Target, a DUF2344 domain-containing protein from Eubacteriales: MFKVRIKFEKNEYSAYISHLDLMNTLQRSLVRAKLPVRYTEGFNPHIYLSILVPLSTGYQSQCELADFDLTTDTLPEDLAHRLNGVLPHGLRVLEVGQASRPVNQIAFCGYEVHYSSPWDASIPALFEGEVKILKHSKRGDREVVLGDYVRSLEFFPEREGFCCRCVLKAGDDPLNPSYITDILRFHDKIEREDRPLYVRQSILDGEGKDFFQIGKGK

Starting design, a 65-residue minibinder: SKEEEKRRRILRITQSFLRAVSYVLKDFEEKVEEGLDEEDLEDFIFALSRLYKLFKRDVREELSR

Co-folded model of the target and the binder:
């Protein structure tokens, strides 16, 4: 049995797919690619598949991670090509590797958030010092300090608008980059109608290095 | 032939657009069931507007080939 981890993209054509539909789509694509995947035991078997880090609906990504098992002991070198031949447009396998690193070593996610509002040079100052936010969860709201969740935060003017490049805490108490947007909106630094484009660029370990390890197969 | 390949590319773009719209509609339906607000409506309009612009760009590129 070979434990496979794929890195795949979600672009604007797939940004609004639900978690359930993404799971179903990936499982169906594994069957259509005729890969020798491992199924659950029992009366109604399904493919073992997990998505390592949830992504908010409407976000794009260059680095989504999914795990599944093959019944064979080797990784087909053409795995990515076979999957990409059957995946719907907007989902594409970028890299294939072995699922050896435990998921709990994921510590941060990197994002780029693109705003269409004009750049204001006072923006970085909003994030200096102790910035408090009201963090929402299923168990209720709590006040936290933004800096405890931010490994890095930078702003770059663009031809039309600006970008926030940030690395934020992931794992069991993660921070979504929408909180950065909320701060900008609260201080009138972006137009109320500005709907940012969120792109997850990386999934990182505790040292800030790419969590994904490239395997020999493609 | 070249003309057949062009037609097939445009049909694939159309299928991709319809699929993407269905994802946005499904997300919106869930919001309606949970309690729709003005921000949910603006997000929906934004998502459709972006898909429209993407579809228009992609079809125009095929027509210009």
């Amino acid at each position: 049995m070979f434990k496979v981890r794929i890195k795949f993209e979600k672009n604007e054509y797939s940004a609004y797919i639900s978690h359930l539909d993404l799971m179903n789509t990936l499982q169906r694509s594994l069957v259509r690619a005729k890969l020798p995947v491992r199924y659950t035991e029992g009366f109604n078997p399904h493919i073992y598949l997990s998505i390592l880090v949830p992504l908010s609906t409407g976000y794009q990504s260059q680095c989504e991670l999914a795990d599944f098992d093959l019944t064979t002991d080797t990784l087909p070198e053409d795995l990515a090509h076979r999957l990409n031949g059957v995946l719907p447009h907007g989902l594409r396998v970028l890299e294939v590797g072995q699922a050896s690193r435990p998921v709990n070593q994921i510590a941060f996610c990197g994002y780029e958030v693109h705003y269409s509002s004009p750049w204001d040079a006072s923006i970085p100052a909003l994030f200096e010092g102790e910035v408090k936010i009201l963090k929402h969860s299923k168990r209720g709201d709590r006040e936290v300090v933004l800096g405890d969740y931010v490994r890095s935060l930078e702003f770059f003017p663009e031809r039309e608008g600006f970008c926030c490049r940030c690395v934020l805490k992931a794992g069991d108490d993660p921070l979504n980059p929408s909180y950065i947007t909320d701060i900008l909106r609260f201080h009138d630094k972006i137009e109320r109608e500005d709907r940012p484009l969120y792109v997850r660029q990386s999934i990182l370990d505790g040292e800030g290095k790419d969590f994904f390890q490239i395997g020999k197969g493609k | 032939s070249k003309e057949e390949e062009k037609r097939r590319r445009i049909l694939r773009i159309t299928q991709s657009f319809l699929r993407a719209v269905s994802y946005v509609l499904k997300d919106f339906e869930e919001k309606v069931e949970e309690g729709l607000d003005e921000e949910d409506l603006e997000d929906f309009i934004f998502a459709l507007s972006r898909l429209y612009k993407l579809f228009k760009r992609d079809v125009r590129e095929e027509l210009s080939r």

The site is formed mostly by target loops. Binder helix 1 lies against target Tyr13, Tyr16, Ile17, Pro88 and His89 and makes a salt bridge to Asp21. Helix 2 meets the same two tyrosines and extends to target Arg195 and Leu197. All structures and outcomes here are computed predictions, untested by experiment. Each mutant is made from and compared with the baseline, the best design so far, which is initially the starting design.

## Mutant 1

Problem: What does p.Ala20Val/p.Leu54Ala do, with one side chain enlarged and another trimmed?

Solution: The predicted effect is strongly negative. Binder Ala20 in helix 1 and Leu54 in helix 2 both rest on target Tyr13 in the baseline, but the mutant cannot be placed reliably on the target. Crowding at position 20, lost packing at 54, or both may be responsible.

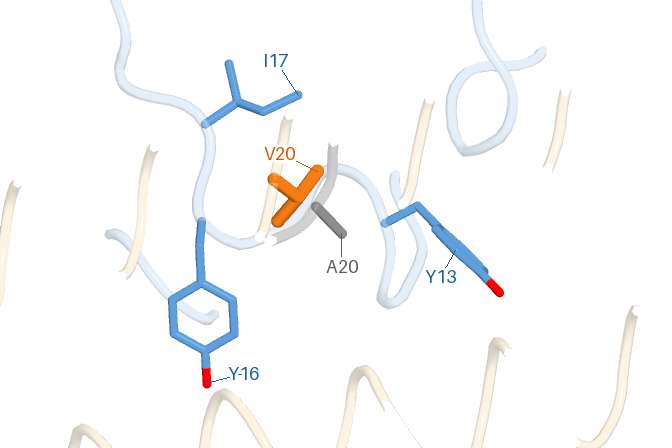
The p.Ala20Val site, with the old side chain in gray, the new one in orange and target Tyr13, Tyr16 and Ile17 in blue. In every panel, a dashed line is a polar contact in that particular model; the discussion ignores those that don't recur across predictions.

## Mutant 2

Problem: How does p.Arg19Ile/p.Glu42Val, which makes two charged positions hydrophobic, compare?

Solution: It is about level by the score, so the baseline stays. Ile19 gives up the arginine's contact with target Pro88, while Val42 in helix 2 lies against target Arg195, which the glutamate only grazes. Binder Phe46 also loses target Leu197. The gain and the losses may cancel.

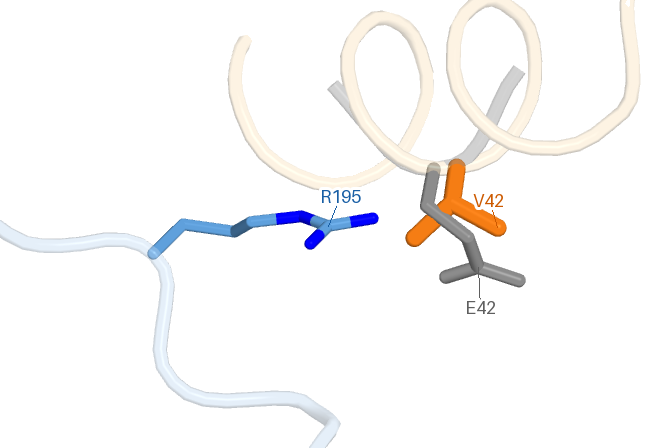
The p.Glu42Val site beside target Arg195.

## Mutant 3

Problem: What follows from p.Ala20Tyr/p.Lys26Arg, both in helix 1?

Solution: This mutant is far inferior by the score. Binder Tyr20 reaches beyond target Tyr13 to Ser14, Ile17, Pro88 and His89, and Arg26 keeps the salt bridge to target Asp21. However, the binder shifts: its Tyr23 leaves target Tyr16, and its Arg19 approaches the like charge of target Arg28. The bulky new ring probably makes its contacts by displacing the helix.

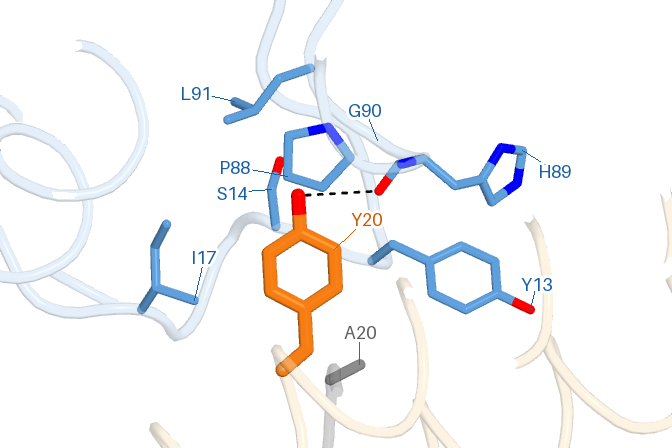
The p.Ala20Tyr site among target Tyr13, Ser14, Ile17, Pro88 and His89.

## Mutant 4

Problem: How does the design fare with p.Glu42Arg/p.Ala47Ser in helix 2?

Solution: The predicted effect is negative. Binder Ser47 keeps the alanine's contact with target Tyr16 and adds a hydrogen bond, but Arg42 sits near target Arg192. Repulsion between the arginines, along with lost packing against target Ser14 and Leu197, may outweigh the gain.

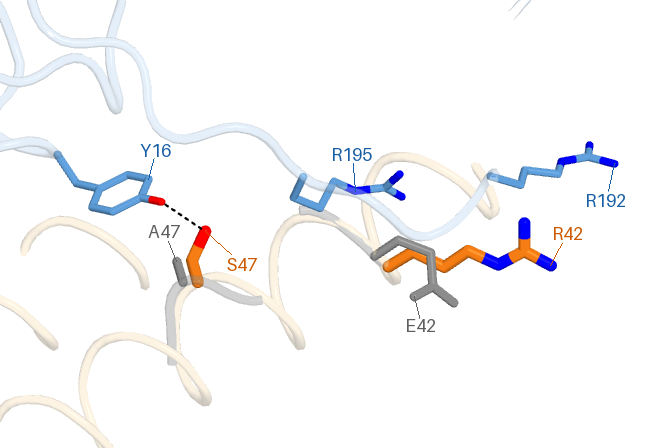
The p.Glu42Arg/p.Ala47Ser sites with target Tyr16, Arg192 and Arg195.

## Mutant 5

Problem: What comes of two charge reversals, p.Glu42Arg/p.Arg50Asp?

Solution: By the score, the result is far inferior. Binder Arg42 again approaches target Arg192, and the short Asp50 lacks the original arginine's contact with target Leu197. The salt bridge from binder Glu39 to target Arg195 also disappears. The larger drop than in mutant 4 suggests that Arg50 is useful, perhaps because its long side chain can cover a leucine.

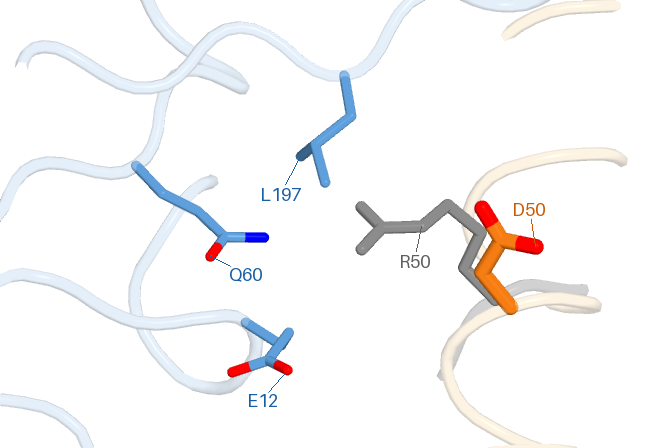
The p.Arg50Asp site with target Glu12, Gln60 and Leu197.

## Mutant 6

Problem: Does replacing two helix 1 leucines, p.Leu11Arg/p.Leu25Thr, make a difference?

Solution: The predicted effect is neutral, and neither mutation is kept. Neither position has a lasting contact with the target before or after, which probably explains the tolerance.

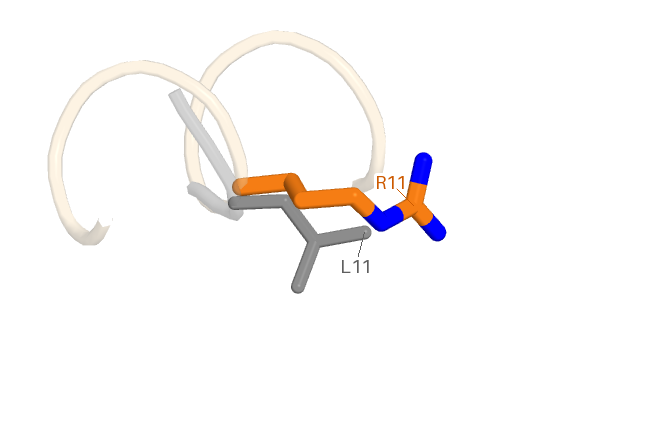
The p.Leu11Arg site, with no target residue near enough to draw.

## Mutant 7

Problem: What is the effect of p.Ser16Ala/p.Leu54Lys, one mutation in each helix?

Solution: The predicted effect is positive, and both mutations enter the baseline. Binder Ala16 keeps the serine's contacts with target Tyr13 and His89, while Lys54 retains Tyr13 and adds target Glu12. Binder Leu51 now meets Tyr13 too, although Phe46 loses target Leu197. Alanine favors a helix, and lysine offers a hydrocarbon stem with a charge complementary to glutamate, so either could account for the gain.

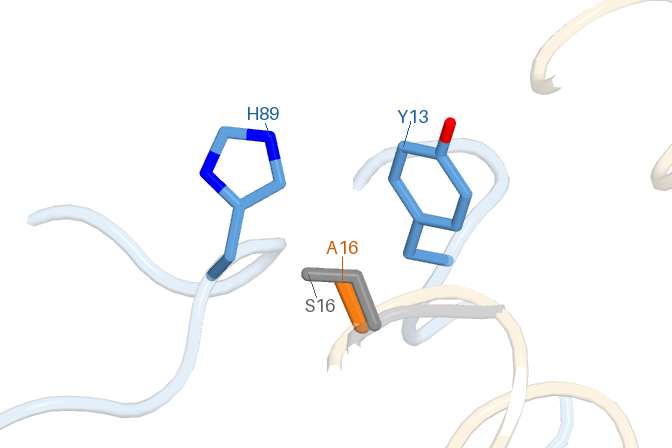
The p.Ser16Ala site with target Tyr13 and His89.

## Mutant 8

Problem: Where does p.Phe17Lys/p.Glu42Ile stand against the new baseline?

Solution: It is inferior by the score. Binder Ile42 settles against target Arg195, binder Glu38 gains a salt bridge to target Arg192, and position 17 only brushes target Tyr13 with either side chain. These contacts do not explain the drop. Phe17 may help to support the binder's own fold.

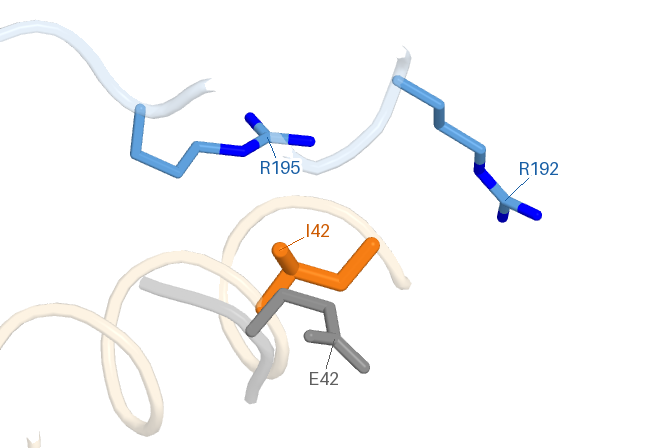
The p.Glu42Ile site near target Arg192 and Arg195.

## Mutant 9

Problem: What happens with p.Glu42Leu/p.Phe46Trp, about a turn apart on helix 2?

Solution: The mutant is superior by the score and becomes the baseline. Binder Leu42 lies against target Glu193 and Arg195, where the glutamate makes little contact. Phe46 meets only Arg195, whereas Trp46 also covers target Ser116, Glu193 and Asp194 and hydrogen bonds to the Glu193 backbone. Tryptophan's broader ring and NH donor plausibly suit this loop, though the two mutations' contributions cannot be separated.

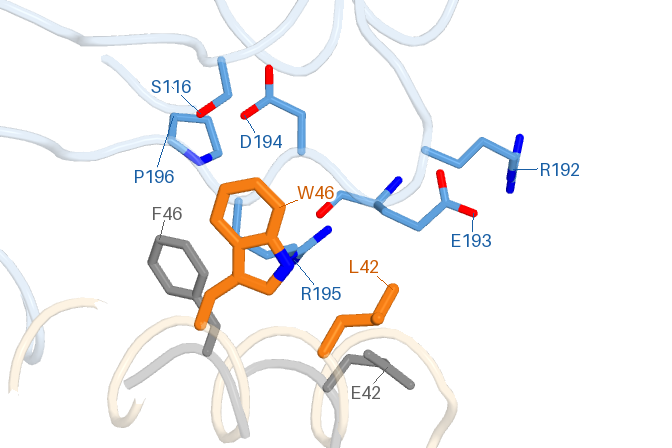
The p.Glu42Leu/p.Phe46Trp sites against target Ser116 and the loop from Arg192 to Pro196.

## Mutant 10

Problem: How does p.Arg12Glu/p.Glu39Asp, a charge reversal and a shortened acid, perform?

Solution: Its predicted effect is positive, so both mutations are carried forward. Binder Asp39 in helix 2 keeps the salt bridge to target Arg195 and now packs against it as well, which suggests a snugger fit. Binder position 12 has no persistent target contact in either form, but could contribute through overall charge or helix stability.

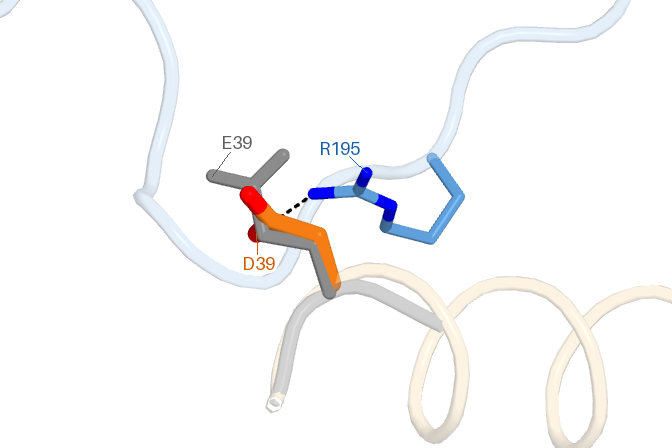
The p.Glu39Asp site next to target Arg195.

## Mutant 11

Problem: What does p.Tyr23Lys/p.Lys26Ile do by moving a lysine along helix 1?

Solution: The design becomes inferior by the score. Binder Lys23 takes over the salt bridge to target Asp21, while Ile26 falls out of contact. The tyrosine's packing against target Tyr16 and Ile17 is lost, and a relocated salt bridge apparently cannot make up for it.

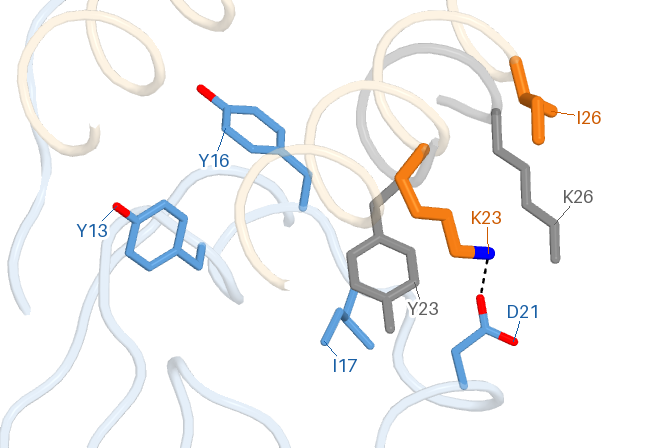
The p.Tyr23Lys/p.Lys26Ile sites with target Tyr13, Tyr16, Ile17 and Asp21.

## Mutant 12

Problem: How does p.Leu11Arg/p.Asp27Val compare with the baseline?

Solution: The score is essentially unchanged, and the baseline stands. Binder position 11 again stays clear of the target. Asp27 rests on target Tyr16, whereas Val27 only skims Tyr16 and Thr57, so this contact seems to matter little.

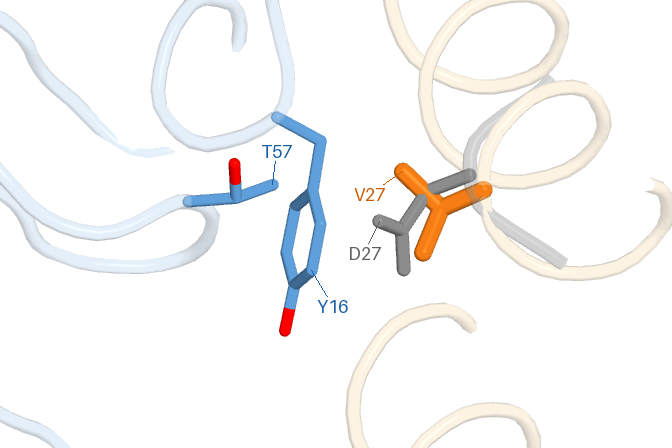
The p.Asp27Val site near target Tyr16 and Thr57.

## Mutant 13

Problem: What results from p.Ala16Ser/p.Tyr23Ala, which restores a serine and removes a ring?

Solution: A negative effect is predicted. Binder Ser16 keeps its packing and adds a hydrogen bond to target His89, but Ala23 reaches only target Tyr16 and loses Ile17. Together with mutant 11, this suggests a role for the ring at 23, although undoing Ala16 may also have a cost.

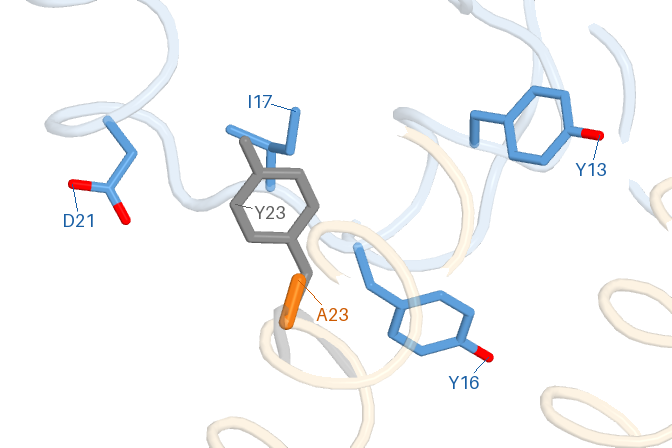
The p.Tyr23Ala site facing target Tyr13, Tyr16, Ile17 and Asp21.

## Mutant 14

Problem: What is the outcome of p.Ala20Leu/p.Leu51His?

Solution: The predicted effect is strongly negative. In the baseline, binder Ala20 and Leu51 both touch target Tyr13, while the mutant has no dependable docked arrangement from which to read contacts. Extra bulk at 20 is again a suspect, and the more polar histidine may also suit the tyrosine ring less well.

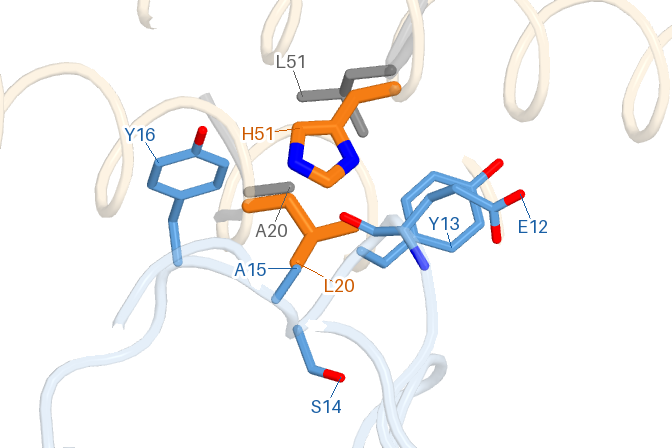
The p.Ala20Leu/p.Leu51His mutant laid onto the baseline's pose, with target Glu12 through Tyr16.

## Mutant 15

Problem: How does the design respond to p.Glu12Asp/p.Asp43Arg?

Solution: It is far inferior by the score. Binder position 12 remains off the interface. In helix 2, Asp43 forms a salt bridge with target Arg195, whereas Arg43 hardly reaches Arg195 or Tyr16. Binder Asp39, Leu42 and Trp46 each lose some packing, so the reversed charge probably loosens the whole patch.

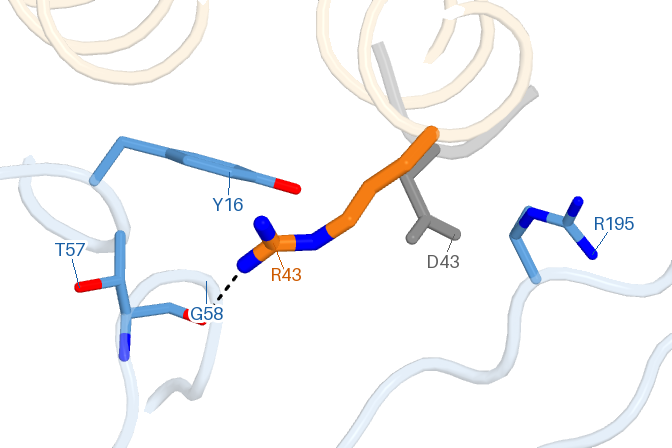
The p.Asp43Arg site with target Tyr16, Thr57, Gly58 and Arg195.

## Mutant 16

Problem: What do two more hydrophobic side chains, p.Ala20Val/p.Lys54Leu, bring?

Solution: They bring a large negative predicted effect. Binder Val20 touches target Tyr16 as well as Tyr13, and Leu54 keeps the lysine's contacts with target Glu12 and Tyr13. However, binder Leu51 loses Tyr13, and binder Arg57 loses a salt bridge to target Glu12. Even valine may be too large at 20, though the loss of charge at 54 could contribute.

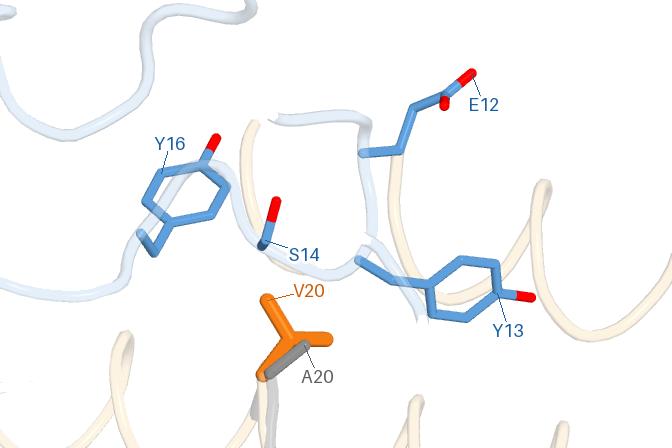
The p.Ala20Val site with target Glu12, Tyr13, Ser14 and Tyr16.

## Mutant 17

Problem: What happens when p.Asp39Glu/p.Leu42Glu restores two starting glutamates?

Solution: By the score, this mutant is inferior. Binder Glu39 keeps the salt bridge to target Arg195 without the aspartate's packing, and Glu42 loses target Glu193 and only grazes Arg195. Binder Trp46 loses target Ser116 and Glu193, including the hydrogen bond, which suggests that its fit depends on its neighbors.

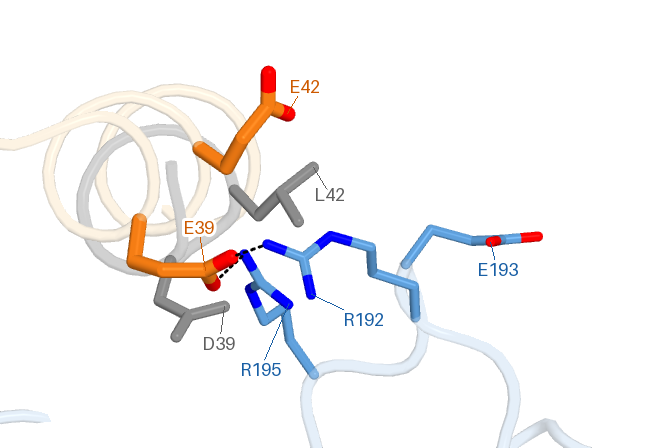
The p.Asp39Glu/p.Leu42Glu sites with target Arg192, Glu193 and Arg195.

## Mutant 18

Problem: How does p.Ala16Ile/p.Leu51Gly, adding bulk on helix 1 and removing it on helix 2, fare?

Solution: The predicted effect is negative. Binder Ile16 meets the same target residues as alanine, Tyr13 and His89, while Gly51 loses Tyr13. Binder Lys54 and Arg57 both let go of target Glu12. Glycine removes a packing surface and may also destabilize helix 2.

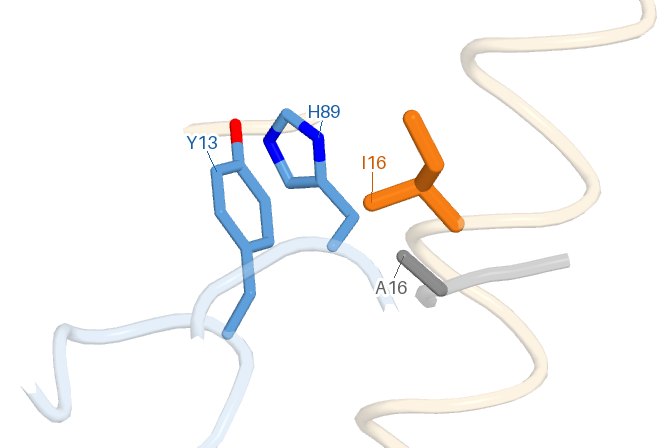
The p.Ala16Ile site beside target Tyr13 and His89.

## What the target wants

The best design is mutant 10, far superior to the start by the score and with a confidently predicted interface. It carries p.Arg12Glu/p.Ser16Ala/p.Glu39Asp/p.Glu42Leu/p.Phe46Trp/p.Leu54Lys.

Final sequence: SKEEEKRRRILEITQAFLRAVSYVLKDFEEKVEEGLDEDDLLDFIWALSRLYKKFKRDVREELSR

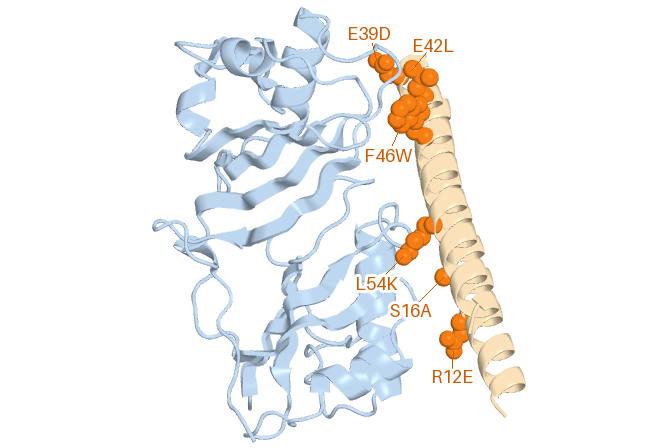
The final complex, with the target in pale blue, the binder in pale orange and the side chains that differ from the start as orange spheres.

The predictions favor a binder that covers two patches. Around target Tyr13, Tyr16 and Ile17, they favor small side chains at binder positions 16 and 20, an aromatic ring at 23 and a hydrophobic leucine at 51. Positive charges line the edges, with binder Lys26 facing target Asp21, and binder Lys54 and Arg57 facing target Glu12.

Around target Arg195, they favor aspartates at binder positions 39 and 43, leucine at 42 together with tryptophan at 46, and a long arginine at 50 that reaches target Leu197. Binder positions 11, 25 and 27 appear tolerant of the replacements tried.

The predictions disfavor enlarging binder Ala20, stripping the side chains of Tyr23 or Leu51, placing positive charge at 42 or 43, and putting an acid at 50. Because the mutations come in pairs, each preference is an inference. Several inferior mutants gain contacts, so a new side chain is best judged together with what its neighbors lose.